User: The target is a HotDog ACOT-type domain-containing protein.

Target sequence: MPTDTNPAGDIFGGWLVSQMDLAAGTAAAFRAQGRCVTVAIDSFIFHEPVIVGDEVSIYTKIVQTGRSSMVIHVETWRRARNTKDRRKVTQGKFTFVALDENRKPRPLPPEDGFDTVTA

Starting minibinder: MTEAVRRLIELLERANRSGVDSELREERKDFEPEILREVRDSDGRRYFLALFRDGDEFYVVLTIFIR

Computed backbone of the complex, before any changes:
Amino acid sequence: MPTDTNPAGDIFGGWLVSQMDLAAGTAAAFRAQGRCVTVAIDSFIFHEPVIVGDEVSIYTKIVQTGRSSMVIHVETWRRARNTKDRRKVTQGKFTFVALDENRKPRPLPPEDGFDTVTA
Amino acid sequence: MTEAVRRLIELLERANRSGVDSELREERKDFEPEILREVRDSDGRRYFLALFRDGDEFYVVLTIFIR
């Protein structure tokens, strides 16, 4: 079974970045009401380790949109289960592009697309 | 990124404790995520995925409990 931890119990950074991409991709797909693809990742790395037992929280917010693109700010914070101390692990920006059924860029829905949550 | 993010952080902290401290699940009905999903990956990690809306903006929060 592959493990995302090293022998000292630390979480590998690559796994963490993949979770940040997952969170940001969820935000992108919801905004775009469909399939998106990650086209850029631009992150600042804080060298806080994440260890077994931590609670990890990944916050995402869309901070810019273009015709087909979304720039999403992502912050990752940790809290050891035995403390109230929250520490920022890293942050960065992920850029997504909305795709149509032919995997070509498509325009984003209007900003008030939230109102069309039901069918 | 101020007031909506603060509310998200507060809800996240409560959700992160809900598996241990159920008294706080009394919780914020007035702060209702659009989608709340708990999943497990192949390593058995628990994930809470929530979407919150604030006007024209929305936020996605992914909470992971490292086993």

Reply: All structures and binding effects here are predictions from modelled interfaces, not measurements.

User: Round 1 is Asp43Arg + Arg67Asn, both in binder loops. Asp43 grazes the target's Met1 and Pro2, and Arg67 its Val52 and Gly53. How does the pair change binding?

Reply: It boosts predicted binding and becomes the template. The pose shifts, Arg43 forms a salt bridge with target Asp4, and Asn67 only brushes Val52. The charge pairing may help, but neither change is tested alone.

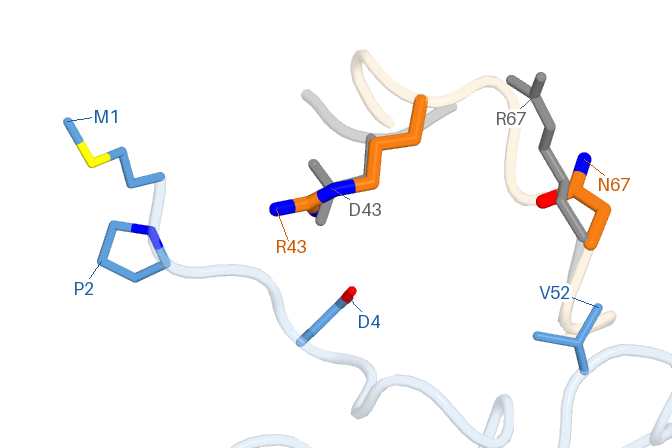
Asp43Arg + Arg67Asn, with old side chains gray, new ones orange, and target Met1, Pro2, Asp4 and Val52 blue. Only one of the repeated predictions is pictured each time, with dashes for its possible hydrogen bonds; the text goes by what most predictions agree on, which may be fewer bonds.

User: Leu62, in the binder's third strand, packs against target Ala23 and Ile58 and pairs backbones with Ile58. Is the binder worse after Leu62His?

Reply: No, it is predicted to bind better, and this is the new template. His62 keeps the Ile58 contacts and hydrogen-bonds to target Gln19, which leucine's side chain cannot do. The pose also shifts, bringing the binder's first helix against target Tyr59 and Ser57. Either effect could contribute.

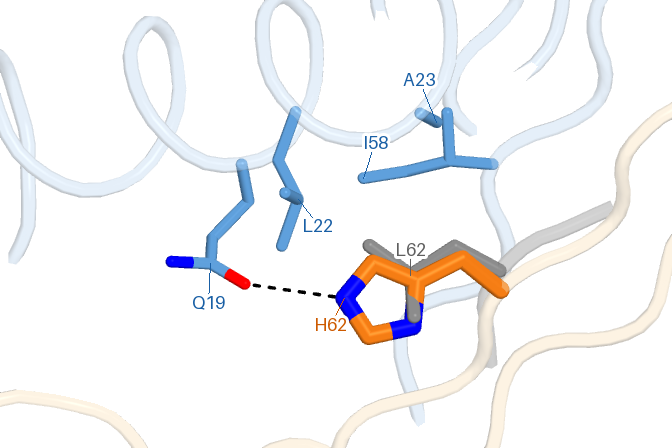
Leu62His near target Gln19, Leu22, Ala23 and Ile58.

User: Glu34, in the binder's first strand, rests on target Phe30. Would you expect Glu34Gln to destabilise the complex?

Reply: Yes, the complex is predicted to be less stable, so Glu34 stays. Gln34 has no lasting target contact, and binder Phe58 loses target Arg31. The two side chains are similar in size, so the charge may matter.

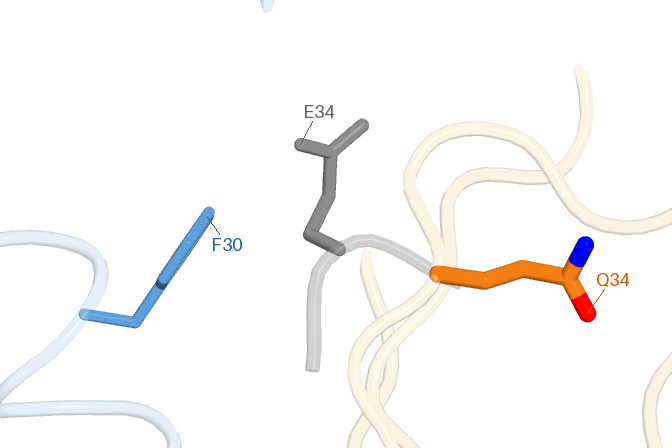
Glu34Gln beside target Phe30.

User: Tyr47, in the binder's second strand, only skims target Trp15 and Gln19. Is Tyr47Gln deleterious?

Reply: No, it is predicted to be advantageous and joins the template. Gln47 makes no consistent target contact, but binder Leu36 now meets target Thr26 and Phe30, and binder Arg37 meets target Leu22, while some other contacts fade. Removing the ring perhaps lets the first strand settle closer.

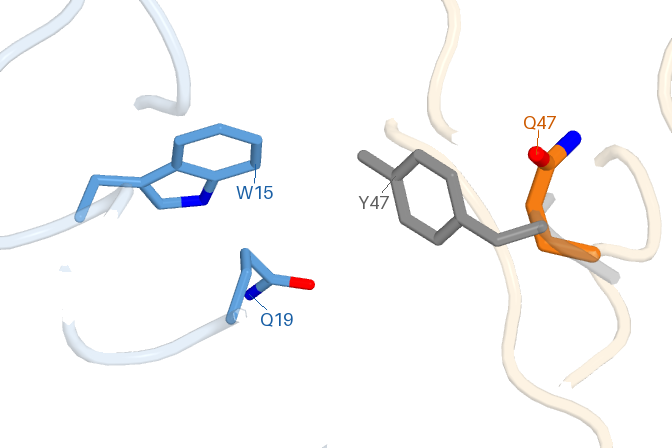
Tyr47Gln near target Trp15 and Gln19.

User: Phe58, in the binder's third strand, lies against target Ala27, Phe30, Arg31 and Ile62. Is Phe58Ile a help, a hindrance or neither?

Reply: A hindrance to predicted binding, so Phe58 remains. The isoleucine misses Ala27, and the new contacts of binder Leu36 and Arg37 disappear. A broad ring probably fills this largely hydrophobic patch better than a short, branched chain.

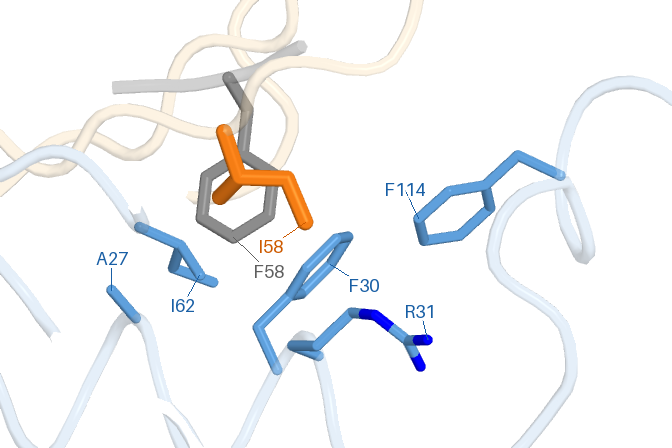
Phe58Ile among target Ala27, Phe30, Arg31, Ile62 and Phe114.

User: Ile66, ending that strand, nestles among target Ile11, Trp15, Val50, Ile51, Val52, Asp54 and Val56, with backbone hydrogen bonds to Gly53 and Asp54. How do you rate Ile66Tyr?

Reply: Very harmful in the prediction, and it is dropped. No reliable pose emerges, so the new contacts are unknown. A large aromatic side chain may fit poorly in a pocket that suits isoleucine.

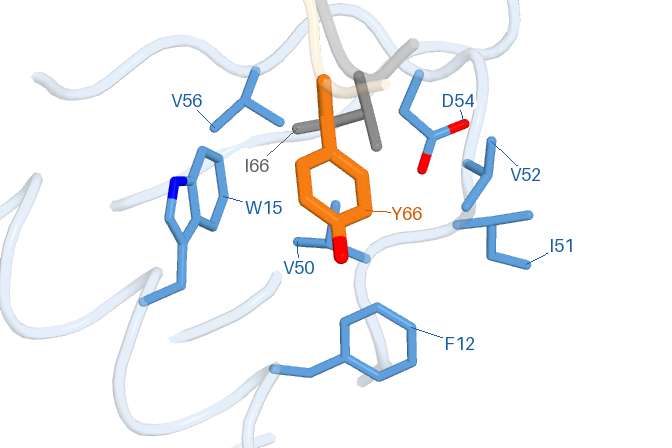
Ile66Tyr with target Phe12, Trp15, Val50, Ile51, Val52 and Val56.

User: On the same binder strand, Thr63 touches target Ser57, and Phe65 covers target Gly53, Asp54, Glu55 and Arg81. What does Thr63Val + Phe65Leu do to binding?

Reply: It sharply erodes predicted binding, and the template stands. The model cannot place the binder with confidence. Losing either the hydroxyl beside Ser57 or the ring beside Arg81 could be responsible.

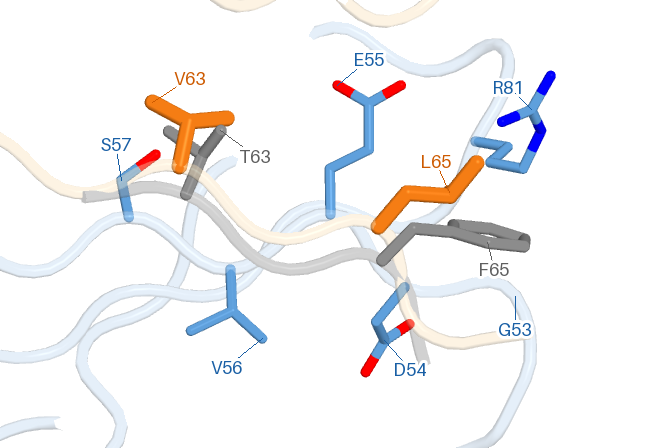
Thr63Val + Phe65Leu along target Gly53 to Ser57 and Arg81.

User: Glu13, in the binder's first helix, forms salt bridges with target Arg79 and Arg86, but also touches the like-charged target Glu55. Does Glu13Arg make a worse binder?

Reply: Yes, a far worse one by prediction, with no dependable pose, so Glu13 is kept. Repulsion from the two arginines probably outweighs any attraction to Glu55.

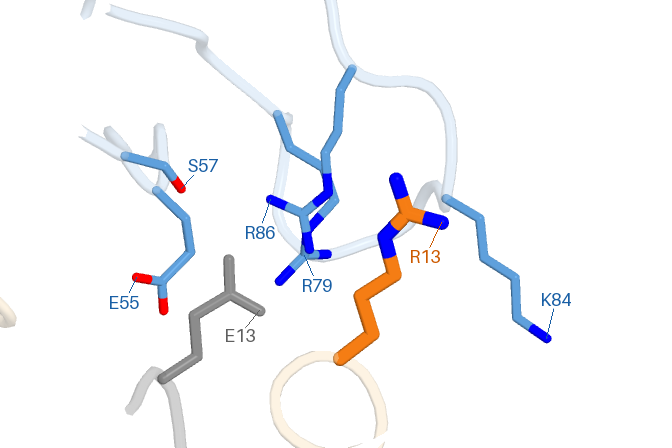
Glu13Arg laid onto the earlier design's pose, near target Glu55, Arg79 and Arg86.

User: Binder His62 now mainly pairs backbones with target Ile58, and Ile66 fills the pocket by target Trp15. Would His62Gln + Ile66Trp destabilise the complex?

Reply: Yes, strongly, according to the prediction, and neither is retained. Gln62 keeps the backbone pairing and hydrogen-bonds to target Gln19. Trp66 reaches target Asp4 but loses packing on Ile51, Asp54 and Val56. Given the tyrosine result, bulk at position 66 is the likelier cause, though Gln62 may share the blame.

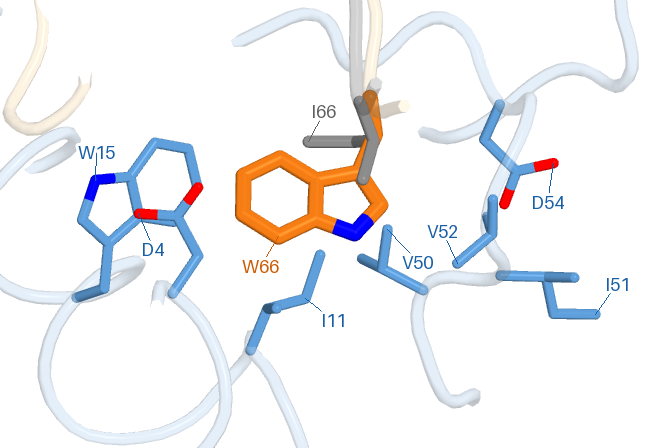
Ile66Trp with target Asp4, Ile11, Trp15, Val50, Ile51 and Val52.

User: Arg6, in the binder's first helix, has no regular contact with the target. Is Arg6Glu deleterious?

Reply: Yes, it is predicted to weaken binding and is set aside. Glu6 makes no regular contact either, yet binder Phe58 loses target Ala27 and Arg31. The contacts do not show why a change here has that effect.

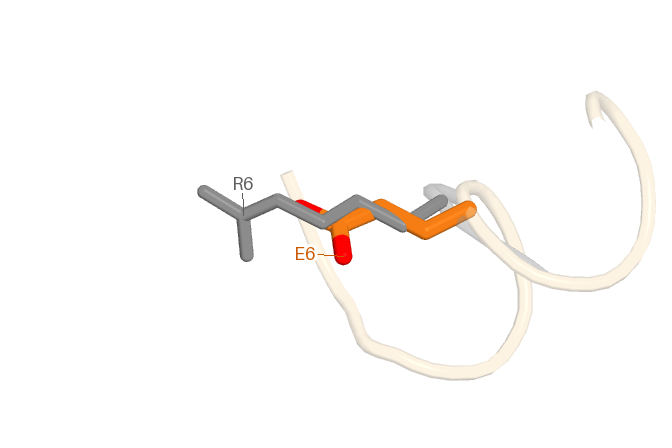
Arg6Glu, with no target residue close enough to draw.

User: Arg17, further along that helix, forms a salt bridge with target Glu55, leans on target Arg81 and lies near the like-charged Arg79. What is your verdict on Arg17Leu?

Reply: A major predicted hindrance, so Arg17 stays. Leu17 hardly reaches Glu55, the pose shifts, and binder Met1 and Ile9 leave target Tyr59 and Ser57. The long, charged side chain probably helps hold the helix against the target.

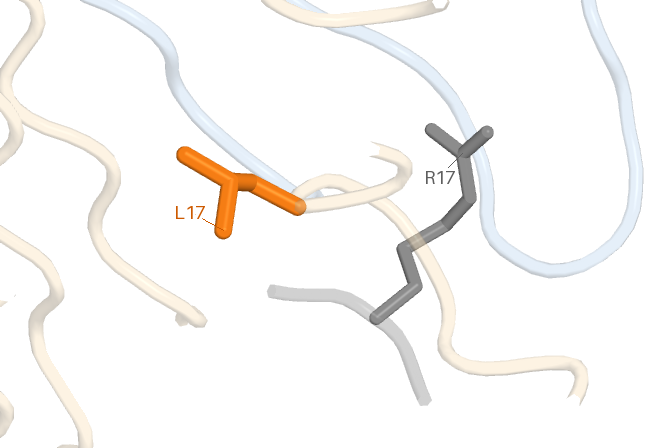
Arg17Leu, with the old binder laid onto the new pose and no target residue near enough to draw.

User: Binder Glu10, in the first helix, just brushes target Arg86, while binder Thr63 sits on target Ser57. Rate Glu10Ala + Thr63Ile.

Reply: Most likely very harmful to binding, and it is not carried forward. Ala10 has no stable contact, Ile63 only grazes target Glu55 and Val56, and binder Glu13 loses its bridge to Arg86. Both pairs that remove Thr63's hydroxyl fare badly, which suggests it matters without proving it.

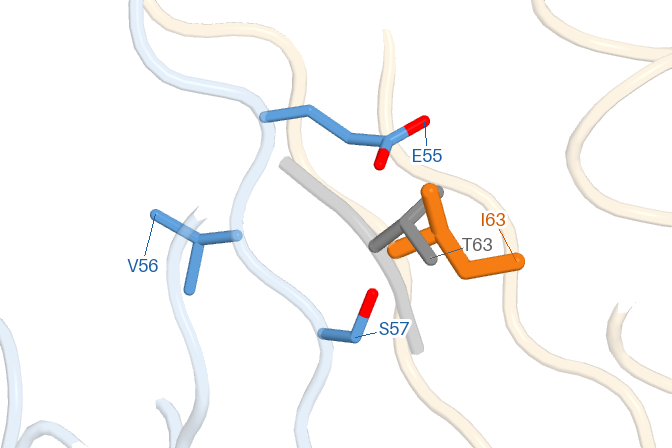
Thr63Ile beside target Glu55, Val56 and Ser57.

User: Val61, in the binder's third strand, packs against target Tyr59. How does Val61Ala affect binding?

Reply: It boosts predicted binding and gives the new template. Ala61 still touches Tyr59, while binder Met1 gains target Arg86 and binder Leu49 gains target Leu22. The smaller side chain may let the surfaces fit more closely.

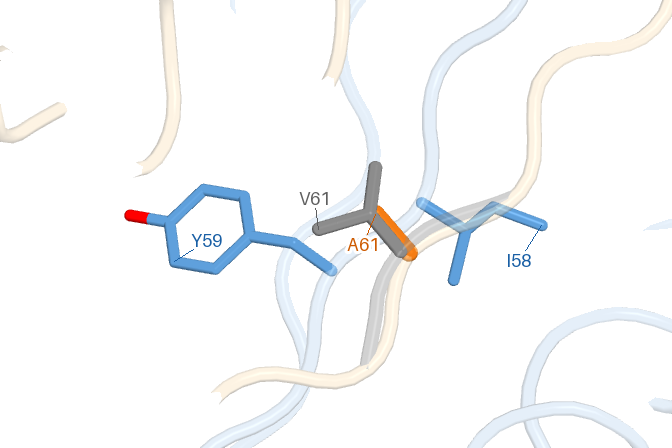
Val61Ala beside target Ile58 and Tyr59.

User: Arg53, in the binder's second strand, lies against target Phe30 and Phe114. Is the binder worse after Arg53Lys?

Reply: Yes, predicted binding is far worse and the pose is uncertain, so Arg53 remains. Lysine keeps the charge, which suggests that arginine's reach or its flat guanidinium group, well suited to aromatic rings, is what counts.

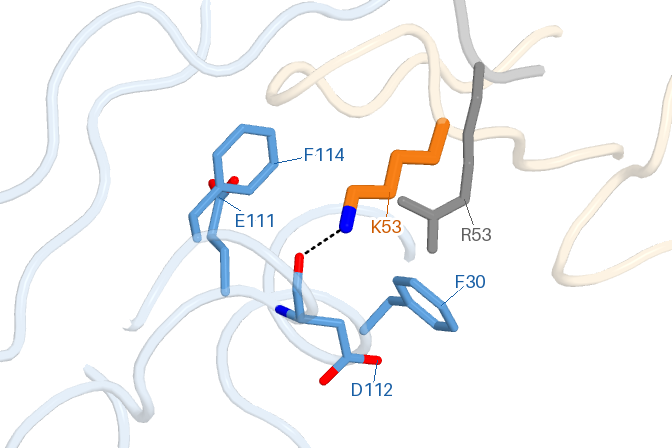
Arg53Lys near target Phe30, Glu111, Asp112 and Phe114.

User: Asp56, in a binder loop, makes glancing contact with target Phe114. Would you expect Asp56Lys to destabilise the complex?

Reply: Yes, a large predicted loss of stability leaves the template unchanged. Lys56 reaches target Asp115, but binder Leu36 and Arg37 lose target Phe30 and Leu22. Aspartate often stabilises tight turns, so it may be shaping this loop.

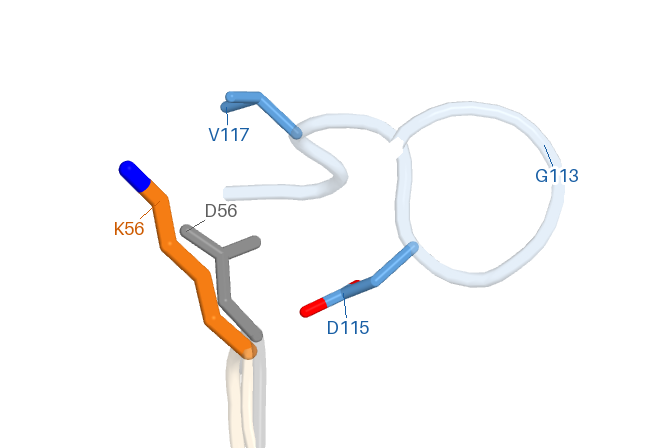
Asp56Lys near target Gly113, Asp115 and Val117.

User: Glu57, starting the binder's third strand, packs on target Lys61 and forms a salt bridge with it. Is Glu57Asp deleterious?

Reply: Yes, markedly so in the prediction, and Glu57 is kept. Asp57 preserves both interactions, though binder Arg37 loses target Leu22. The shorter side chain might strain the strand, but the contacts hardly explain so large a drop.

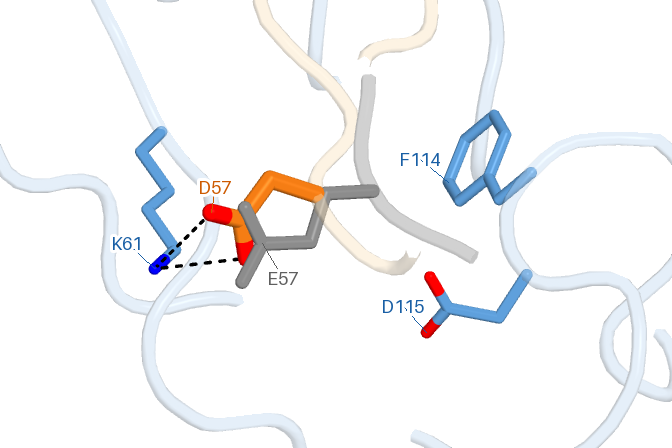
Glu57Asp with target Lys61, Phe114 and Asp115.

User: Binder Glu34 now has only slight contact with target Phe30. Does Glu34Ile help, hinder or do neither?

Reply: It is predicted to hinder binding greatly and is dropped. Ile34 merely skims target Val117, Thr118 and Ala119. Both uncharged replacements do worse than glutamate, hinting at a role for its charge, though no salt bridge to the target explains it.

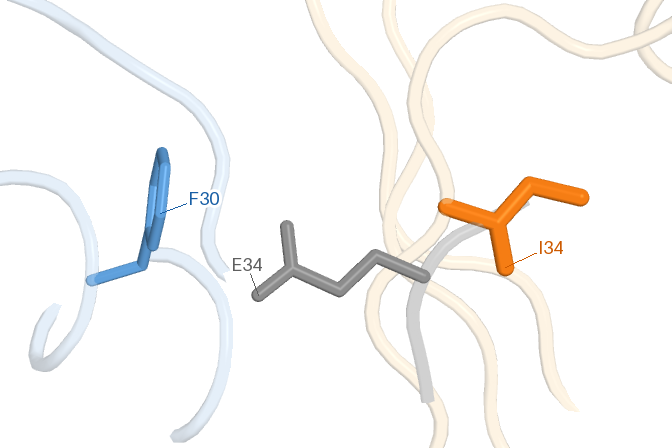
Glu34Ile beside target Phe30.

User: Which design is best overall?

Reply: The one carrying Asp43Arg + Tyr47Gln + Val61Ala + Leu62His + Arg67Asn. It is predicted to bind far better than the start, with a confidently modelled interface.

Its sequence is: MTEAVRRLIELLERANRSGVDSELREERKDFEPEILREVRDSRGRRQFLALFRDGDEFYVAHTIFIN

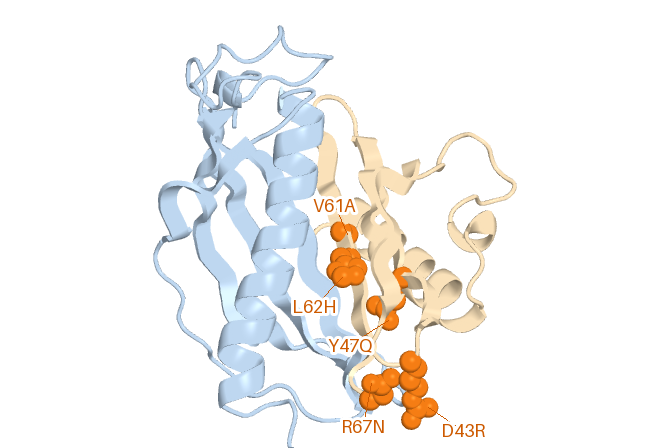
The whole final complex, with the target pale blue, the binder pale orange and the changed side chains as orange spheres.

User: What does this target want from a binder?

Reply: The predictions favor a strand that pairs backbones with the target through binder positions 60, 62, 64 and 66. Along it they favor compact, hydrophobic Ile66 in the pocket by target Trp15, small Ala61 against target Tyr59, and histidine over leucine at 62. Thr63 and Phe65 seem worth keeping, though neither is changed alone.

Around target Phe30, they favor the binder's aromatic Phe58 and long Arg53, supported by Leu36 and Leu51. Binder Glu57 suits target Lys61, Glu13 suits target Arg79 and Arg86, and Arg17 appears to steady the helix near target Arg81. Binder position 47 does better with glutamine than tyrosine.

The predictions argue against large aromatics at binder position 66, charge reversals at 6, 13 and 56, and uncharged replacements at 17 and 34. Even swaps that preserve charge, Arg53Lys and Glu57Asp, carry a large predicted cost.